# Shaping a minibinder for a farnesoic acid O-methyltransferase-like protein

Let's begin with our starting design, a minibinder of 64 residues with three helices and a short tail. How does it sit on its target? As yet we can't say, because the modelling finds no placement for it that we can trust. The target is a farnesoic acid O-methyltransferase-like protein from Diptera, and the sequence we use may be just one domain of it.

Here is the target: MATAWISASVHGPYPPHMVPGGHDSDGTQIFVGRAHYAGDLLPAKVLPDKNAAYVAYGGQETLVEQVEVLVQRQLVWDTAVAGQVPLGAIVGGHTSDGEPLYIGRAHHEGSQTVGKVQCSHNCIYIPYGGAEVPVHTYEVLCER

And here is the starting design: QSLEDLLDELVDALRRQRQDGSEDARRAFRAALRRLKAAAGSDDAYYAFLNRNADRFIRVPRPQ

Here is the predicted structure of the unmutated complex.
């Protein structure tokens, strides 16, 4: 199955074979997505069971209504630190200035949350608890 | 090897990767991570150890 980004509203319908990204602190399943926001294309945490998706931008966790969800079966999560991006990393978006953003996830306060890995900032940013939270150890979504 | 020794190796590998950028440097960094993960004994211990030591990675200089 080839990698594909499939358009969806947070209210559905959602395609089959969405890539799992972790879980919220209450156990709600998170899937990997991306969304356009403020001129950026941003990795997003998508929560179908809550009809919601969030991106990290400008210090805030922001709700978005329209996403693209990632569909593929041959992806793996590899550990990275301090802005490092492993071989095979998936580009999930970019800043308005063109810096690539990679798809990552990080453990935070009982969650494992999808976010944007920004190499120039030496971290992943995850949308969590109303904020854009920087974390320096994380996983990156990679092709085999 | 202790976790601290493996951490030292990981930091050295990160430094090399940032300076060199080669395929060999990237492979060495991934191998260092794998060794540390094996020595930690569980995923929870591994992530906790990395998070506890994040300062070591942040301090590695980026190329000029």
């Amino acid at each position: 199955m080839a990698t594909a980004w499939i358009s969806a509203s947070v209210h559905g319908p959602y395609p089959p074979h969405m890539v799992p990204g972790g879980h919220d602190s209450d156990g709600t399943q998170i899937f990997v997505g991306r969304a356009h926001y403020a001129g950026d294309l941003l990795p997003a945490k998508v929560l179908p069971d809550k009809n919601a998706a969030y991106v990290a931008y400008g210090g805030q966790e922001t709700l978005v209504e329209q996403v693209e969800v990632l569909v593929q079966r041959q992806l793996v999560w590899d550990t990275a630190v301090a802005g490092q991006v492993p071989l095979g990393a998936i580009v999930g978006g970019h800043t308005s200035d063109g810096e690539p953003l990679y798809i990552g996830r990080a453990h935070h306060e009982g969650s494992q949350t999808v976010g944007k890995v920004q190499c120039s900032h030496n971290c992943i940013y995850i949308p969590y608890g109303g904020a854009e939270v920087p974390v320096h150890t994380y996983e990156v979504l990679c092709e085999r | 090897q202790s976790l601290e020794d493996l951490l030292d190796e990981l930091v050295d590998a990160l430094r090399r990767q940032r300076q060199d950028g080669s395929e060999d440097a990237r492979r060495a960094f991934r191998a260092a991570l794998r060794r540390l993960k094996a020595a930690a004994g569980s995923d929870d211990a591994y992530y906790a150890f990395l998070n506890r030591n994040a300062d070591r990675f942040i301090r590695v200089p980026r190329p000029q």

Every structure and every effect on binding that we discuss is computed, and none is measured. A script chooses the changes, and each variant is built on the running best and compared with it.

## 1. Serine in place of Tyr47

Serine in place of Tyr47, on the binder's third helix, probably leaves it binding less tightly. Serine keeps a hydroxyl but gives up the aromatic ring, and with it a broad surface for packing. That may be the cost, though neither version has a dependable pose in which to check. We keep the starting design.

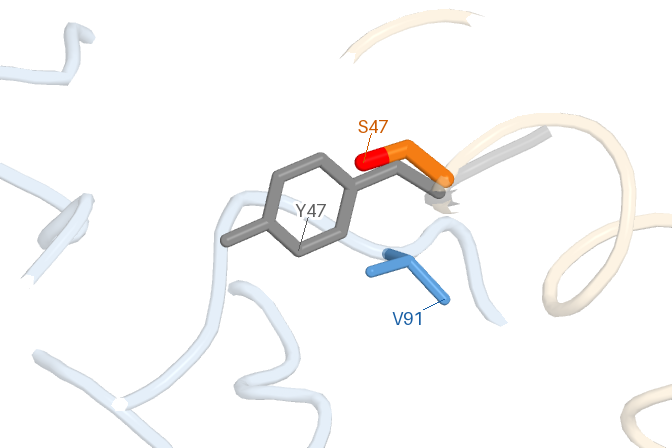
Serine in place of Tyr47 beside target Val91, with the old binder overlaid on the new pose; close-ups show the old side chain in gray, the new one in orange and target residues in blue. Dashes in these pictures mark polar contacts in a single prediction; the discussion ignores those that don't recur across predictions.

## 2. Tyrosines in place of Arg30 and Arg62

Putting tyrosines in place of Arg30, on the second helix, and Arg62, in the tail, is predicted to reduce affinity. The binder trades two flexible, positively charged side chains for neutral rings. Its placement remains uncertain, and since the changes come together we can't tell which matters. Neither is carried forward.

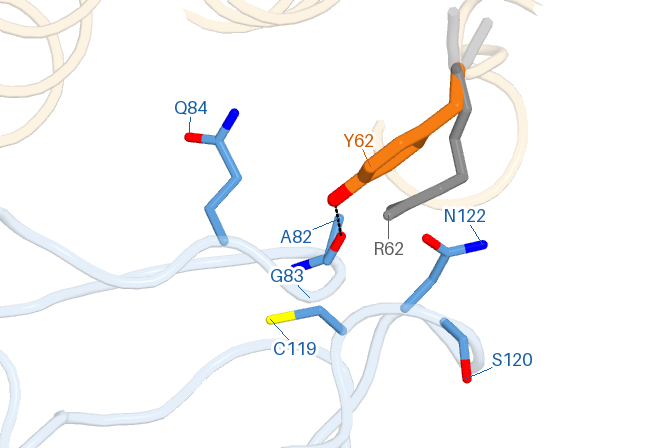
Tyrosine in place of Arg62, with target Ala82, Gly83, Gln84, Cys119, Ser120 and Asn122.

## 3. Lysine in place of Glu23

With lysine in place of Glu23, early in the second helix, the computed verdict is an equivalent binder. This is a full reversal of charge, so the position seems fairly indifferent to charge, at least in a design that has no settled place on the target. The starting design remains the running best.

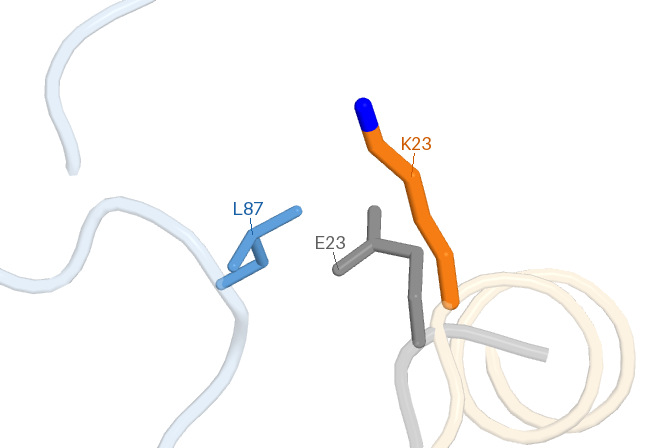
Lysine in place of Glu23, with target Leu87.

## 4. Lysine in place of Arg18

For lysine in place of Arg18, near the end of the first helix, predicted binding is lower. Both residues are positive, but arginine ends in a flat guanidinium group that can donate hydrogen bonds over a wider span. Perhaps charge alone isn't enough here, although we have no reliable contacts to confirm it. Arginine stays.

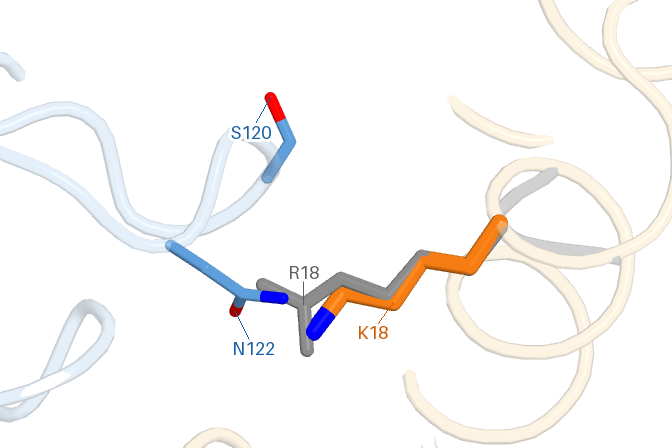
Lysine in place of Arg18, with target Ser120 and Asn122 and the old binder overlaid on the new pose.

## 5. Histidine in place of Tyr47, glutamate in place of Leu50

Histidine in place of Tyr47, together with glutamate in place of Leu50, comes out as affinity-reducing in the model. These residues lie a turn apart on the third helix, so one patch becomes less hydrophobic and gains a charge. Such a patch could be harder to bury, but the pose is still unresolved and we can't separate the two effects. We set the pair aside.

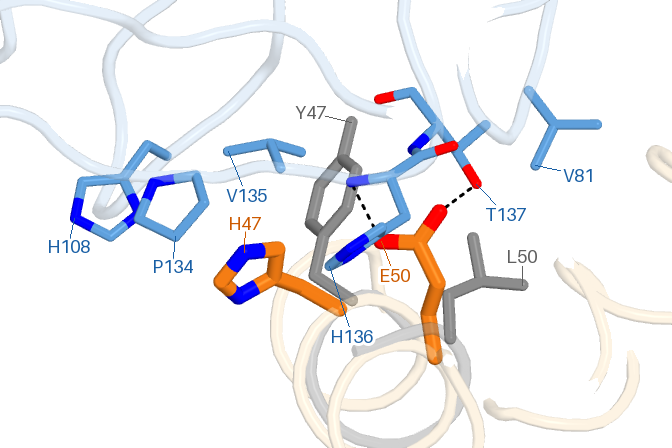
Histidine in place of Tyr47 and glutamate in place of Leu50, with target Val81, His108 and Pro134 through Thr137, and the old binder overlaid on the new pose.

## 6. Isoleucine in place of Leu14, lysine in place of Arg62

With isoleucine in place of Leu14 and lysine in place of Arg62, predicted affinity stays about flat. Both changes are conservative: the first helix keeps a hydrophobic side chain of the same size, and the tail keeps its charge. Neither design docks convincingly, so this says little about what a formed interface would tolerate. We stay with the starting design.

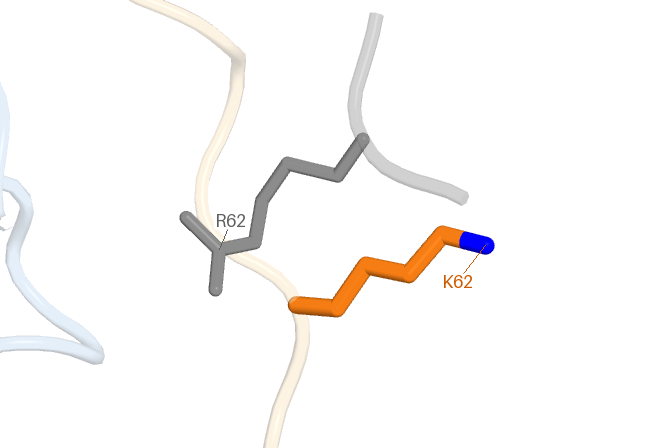
Lysine in place of Arg62, with the old binder overlaid on the new pose and no target residue near enough to draw.

## 7. Tyrosine in place of Ile58

Tyrosine in place of Ile58, late in the third helix, is likely to loosen binding. A compact, branched side chain gives way to a long ring with a polar tip. It may simply fit less well, but without a trustworthy pose that is a guess. We keep isoleucine.

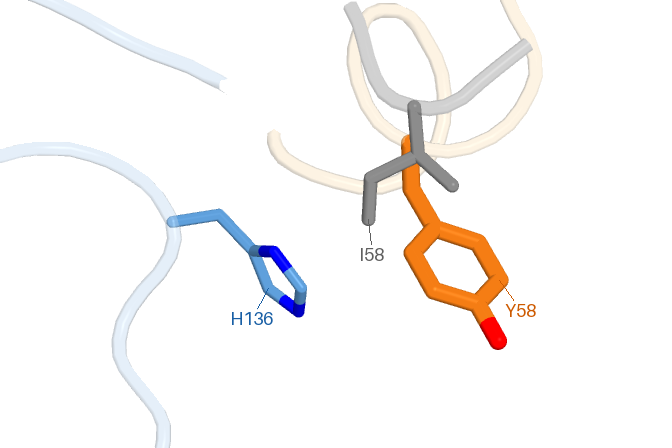
Tyrosine in place of Ile58, with target His136.

## 8. Asparagine in place of Arg18

Bringing in asparagine in place of Arg18 is expected to lower affinity. Asparagine can donate hydrogen bonds, but it is short and uncharged. Taken with the lysine result, this suggests that the position benefits from arginine's reach and head group together. The binder still has no definite placement, and the running best is unchanged.

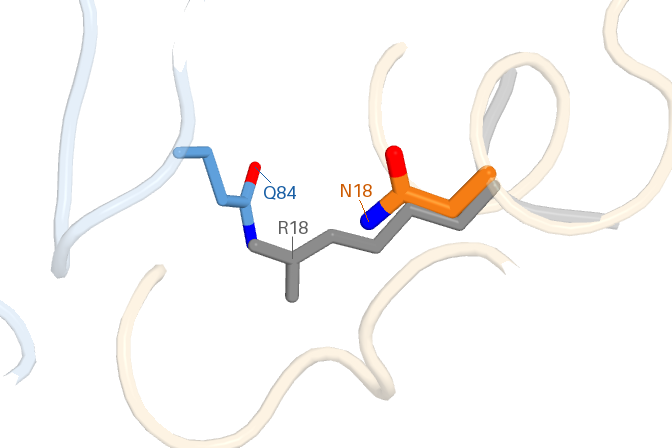
Asparagine in place of Arg18, with target Gln84 and the old binder overlaid on the new pose.

## 9. Glutamine in place of Leu14, threonine in place of Glu23

For glutamine in place of Leu14 with threonine in place of Glu23, the modelled verdict is an impaired binder. Glutamine makes a hydrophobic spot on the first helix polar, while threonine is a poorer helix former than glutamate. Either could hurt, and there is no credible pose to help us choose. Both are dropped.

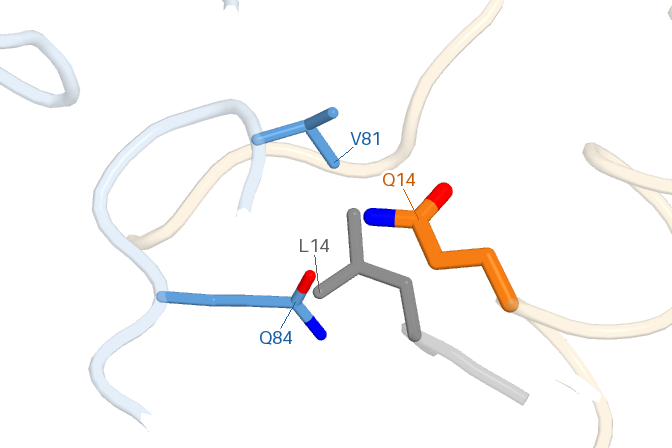
Glutamine in place of Leu14, with target Val81 and Gln84.

## 10. Glutamate in place of Asn51

For glutamate in place of Asn51, on the third helix, predicted binding is far higher. We now have a pose we can read. The binder's Glu51 lies against target His136 and hydrogen-bonds to both its backbone and its side chain.

Why might that suit this spot? Glutamate reaches one carbon farther than asparagine, and its carboxylate is a strong acceptor for a backbone NH or a histidine ring. Engaging both plausibly anchors the helix to this target loop. This variant becomes the running best.

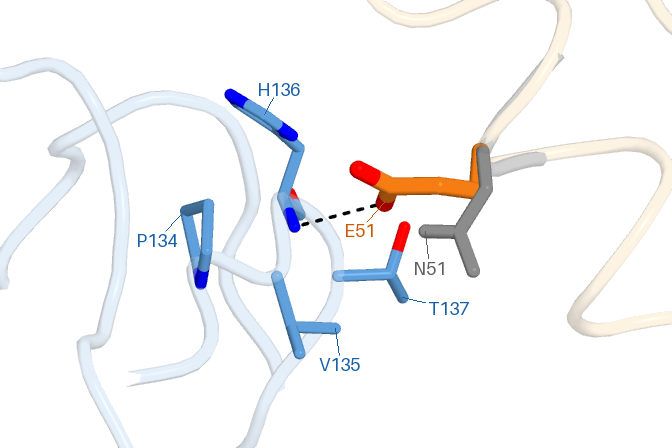
Glutamate in place of Asn51, with target Pro134, Val135, His136 and Thr137 and the old binder overlaid on the new pose.

## 11. Valine in place of Ile58

Valine in place of Ile58 gets a computed label of strongly affinity-reducing. In the running best, the binder's Ile58 rests against target Asn122 and His136. Remove just one carbon, and the binder's placement becomes uncertain again. Since the larger tyrosine also fares worse in the starting design, we can infer a preference for something close to isoleucine's size and shape. The change is not kept.

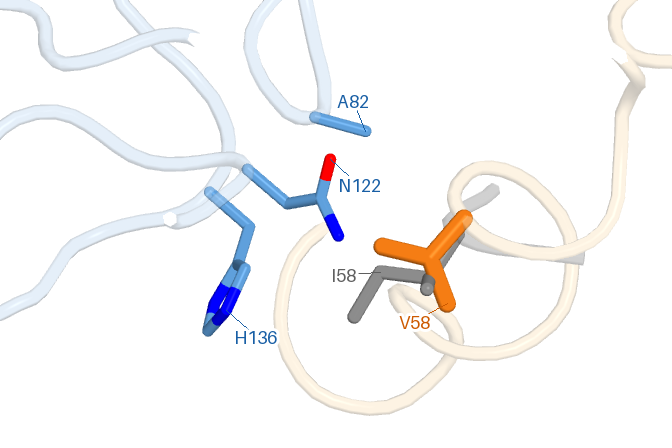
Valine in place of Ile58, with target Ala82, Asn122 and His136.

## 12. Glutamate in place of Phe29, valine in place of Phe57

With glutamate in place of Phe29 and valine in place of Phe57, predicted affinity goes sharply down. The two binder rings, from the second and third helices, both press on target Val81, and without them no dependable pose survives. A charge and a smaller side chain would likely make a poor cover for that hydrophobic residue, though we can't divide the loss between them. Both phenylalanines stay.

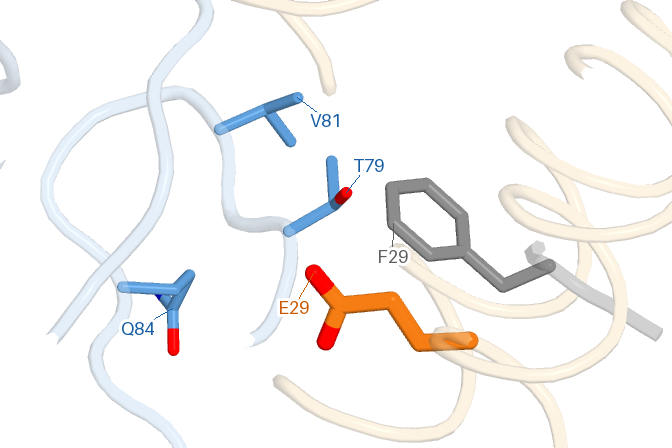
Glutamate in place of Phe29, with target Thr79, Val81 and Gln84.

## 13. Phenylalanine in place of Tyr47, valine in place of Ile58

Phenylalanine in place of Tyr47, combined with valine in place of Ile58, probably leaves the binder holding less tightly. The new ring still lies against target His107 and now meets Glu139, but without a hydroxyl it loses the hydrogen bond to His107. The binder's Val58 keeps target His136 and lets go of Asn122.

Elsewhere, binder Tyr46 gains packing and a hydrogen bond with target Thr79, and Glu51 bonds to the backbone of target Thr137. Meanwhile the first helix loses ground: Leu14 leaves target Val81, Gln17 loses its bond to Gln84, and Arg18 loses its bond to the Val81 backbone. Those losses may outweigh the gains. The contacts don't explain why the pair does less harm than the valine alone, and we keep neither change.

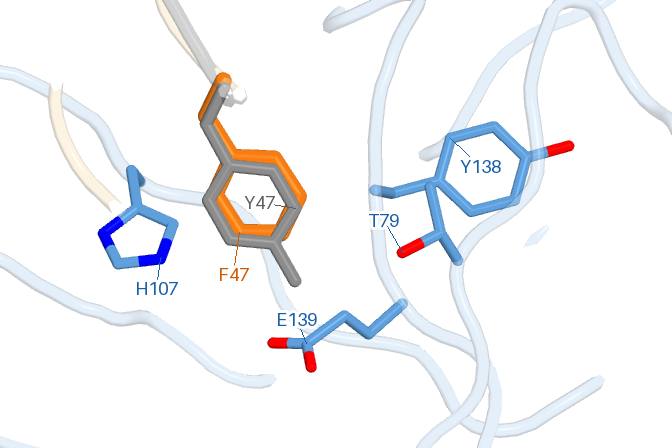
Phenylalanine in place of Tyr47, with target Thr79, His107, Tyr138 and Glu139 and the old binder overlaid on the new pose.

## 14. Phenylalanines in place of Leu33 and Tyr47

Introducing phenylalanines in place of Leu33 and Tyr47 is predicted to reduce affinity greatly. On the second helix, Leu33 contacts target Thr79, and the larger ring extends that to Ala80 and Val81. The binder's Phe47 again touches target His107 and Glu139 without the hydrogen bond.

As in the previous variant, binder Tyr46 engages target Thr79, while Leu14, Gln17 and Arg18 lose the same contacts as before. The shared change is Phe47, so it may be what draws the first helix away, but we never see it alone. The running best stands.

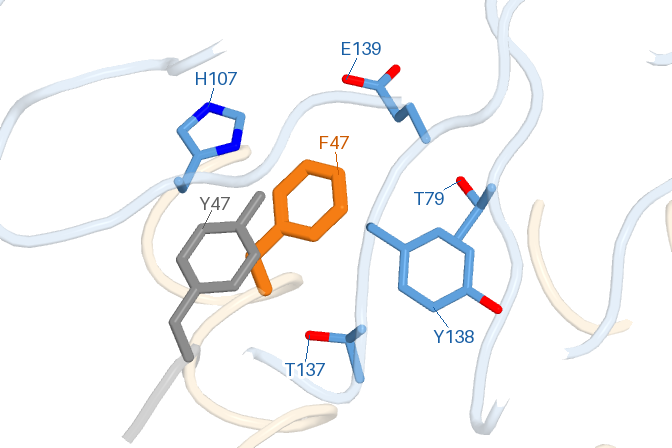
Phenylalanine in place of Tyr47, with target Thr79, His107, Thr137, Tyr138 and Glu139.

## 15. Methionine in place of Arg18

With methionine in place of Arg18, the predicted verdict is a badly impaired binder. In the running best, this arginine hydrogen-bonds to the backbone of target Val81 and Ala82. Methionine has length but no donor for backbone carbonyls, and the pose becomes unreliable. A need for a long side chain with a broad donor group would account for lysine and asparagine too. We hold on to arginine.

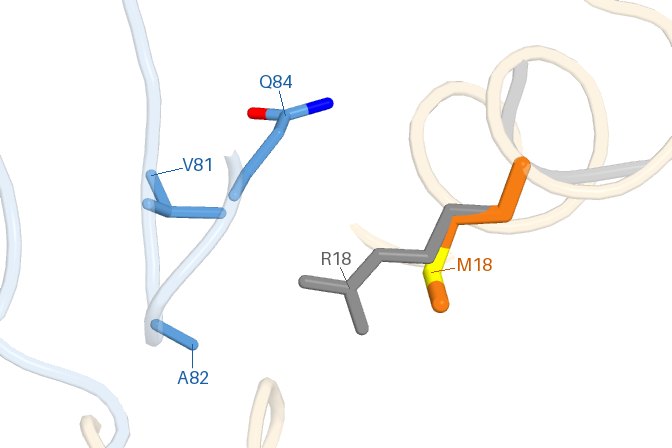
Methionine in place of Arg18, with target Val81, Ala82 and Gln84 and the variant overlaid on the earlier design's pose.

## 16. Phenylalanine in place of Leu33, lysine in place of Tyr46

For phenylalanine in place of Leu33 with lysine in place of Tyr46, computed binding is much higher. Where the leucine meets only target Thr79, the ring spans Thr79 and Thr137, plausibly filling space between two strands. Position 46, on the third helix, has no lasting target contact before or after.

The binder's Leu14 also gains target Gln84, and Arg62 bonds to the backbone of target Ala82. In exchange, Arg18 gives up the Val81 backbone and Ile58 gives up Asn122. It's tempting to credit the ring, but it also appears in variant 14, which fares far worse with a different partner. The credit belongs to the pair, and both changes join Glu51 in the new running best.

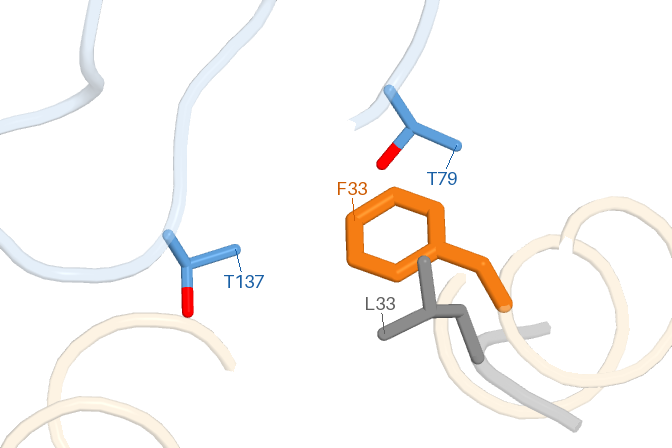
Phenylalanine in place of Leu33, with target Thr79 and Thr137.

## 17. Glycine in place of Asp44, tyrosine in place of Phe57

Glycine in place of Asp44, along with tyrosine in place of Phe57, is modelled as heavily affinity-reducing. The binder's Asp44 only grazes target Gly110, and glycine makes no consistent contact. Tyr57 keeps target Val81, adds His136 and hydrogen-bonds to Thr137, while binder Arg62 loses its bond to the Ala82 backbone.

So new contacts don't guarantee a better prediction, and these don't readily explain so large a drop. Glycine may destabilize the start of the third helix, or the hydroxyl may be costly to bury. We take neither forward.

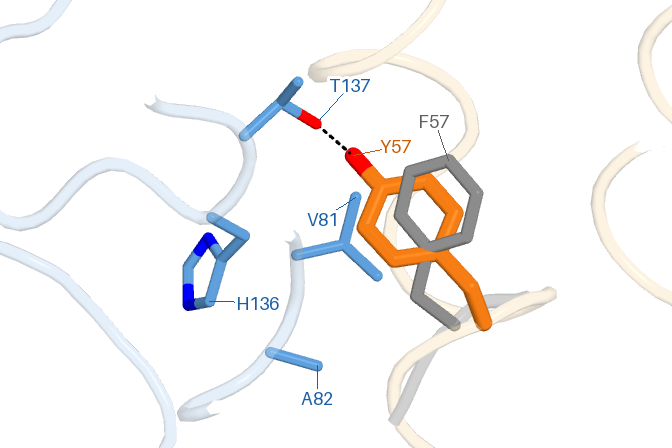
Tyrosine in place of Phe57, with target Val81, Ala82, His136 and Thr137.

## 18. Methionine in place of Phe29

With methionine in place of Phe29, predicted affinity falls a long way. The binder's phenylalanine lies across target Thr79 and Val81, whereas methionine meets Gln84 and the whole pose shifts. Binder Phe33 picks up target Ala80 and Val81, and Lys46 reaches Thr79. But Leu14 comes off Val81, and Arg26 loses its salt bridge to target Asp78 and its bond to the Thr79 backbone.

Methionine is hydrophobic too, so the likely lesson is that a flat, rigid ring holds the binder in register. The earlier variant with glutamate here fits that reading. Phenylalanine stays.

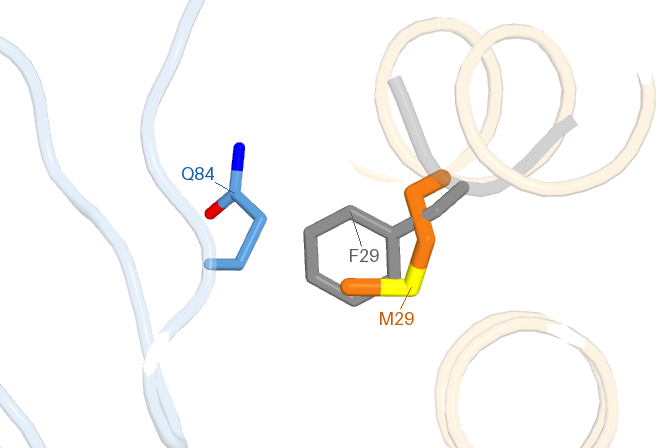
Methionine in place of Phe29, with target Gln84 and the old binder overlaid on the new pose.

## What this target wants

Our overall best is variant 16, with phenylalanine in place of Leu33, lysine in place of Tyr46 and glutamate in place of Asn51. It has a confidently modelled interface and is predicted to bind far better than the starting design.

Here is its sequence: QSLEDLLDELVDALRRQRQDGSEDARRAFRAAFRRLKAAAGSDDAKYAFLERNADRFIRVPRPQ

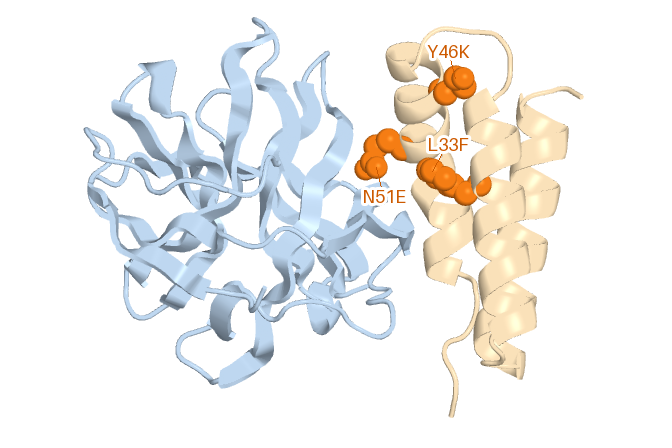
The whole final complex, with the target in pale blue, the binder in pale orange and the side chains that differ from the start as orange spheres.

First, the predictions favor an acceptor with glutamate's reach at binder position 51, bonded to the backbone and side chain of target His136. This is the one gain we can assign to a single change. Binder Ala54 and Ile58 pack against the same histidine.

Second, they favor hydrophobic cover for target Val81, supplied by binder Leu14, Phe29 and Phe57. Next door, binder Phe33 spans target Thr79 and Thr137, and is favored in combination with Lys46. Binder Tyr47 and Leu50 also rest on Thr137, with the tyrosine reaching target His107.

Third, they favor long polar side chains around that core. Binder Arg18 bonds to the backbone of target Ala82, and Gln17 to Gln84. Arg26 and Arg30 form salt bridges with target Asp78, while Arg62 bonds to target Asn122 and the backbone of Ala82 and Cys119. Of these, only Arg18 is tested by itself.

And what should we avoid? The predictions go against lysine, asparagine or methionine at binder position 18, against giving up the ring at 29, and against valine or tyrosine at 58. Every variant that replaces Tyr47 or Phe57 also fares worse, though mostly with a second change alongside. Above all, they caution against adding contacts in one place while loosening the binder's hold around target Val81 and Ala82.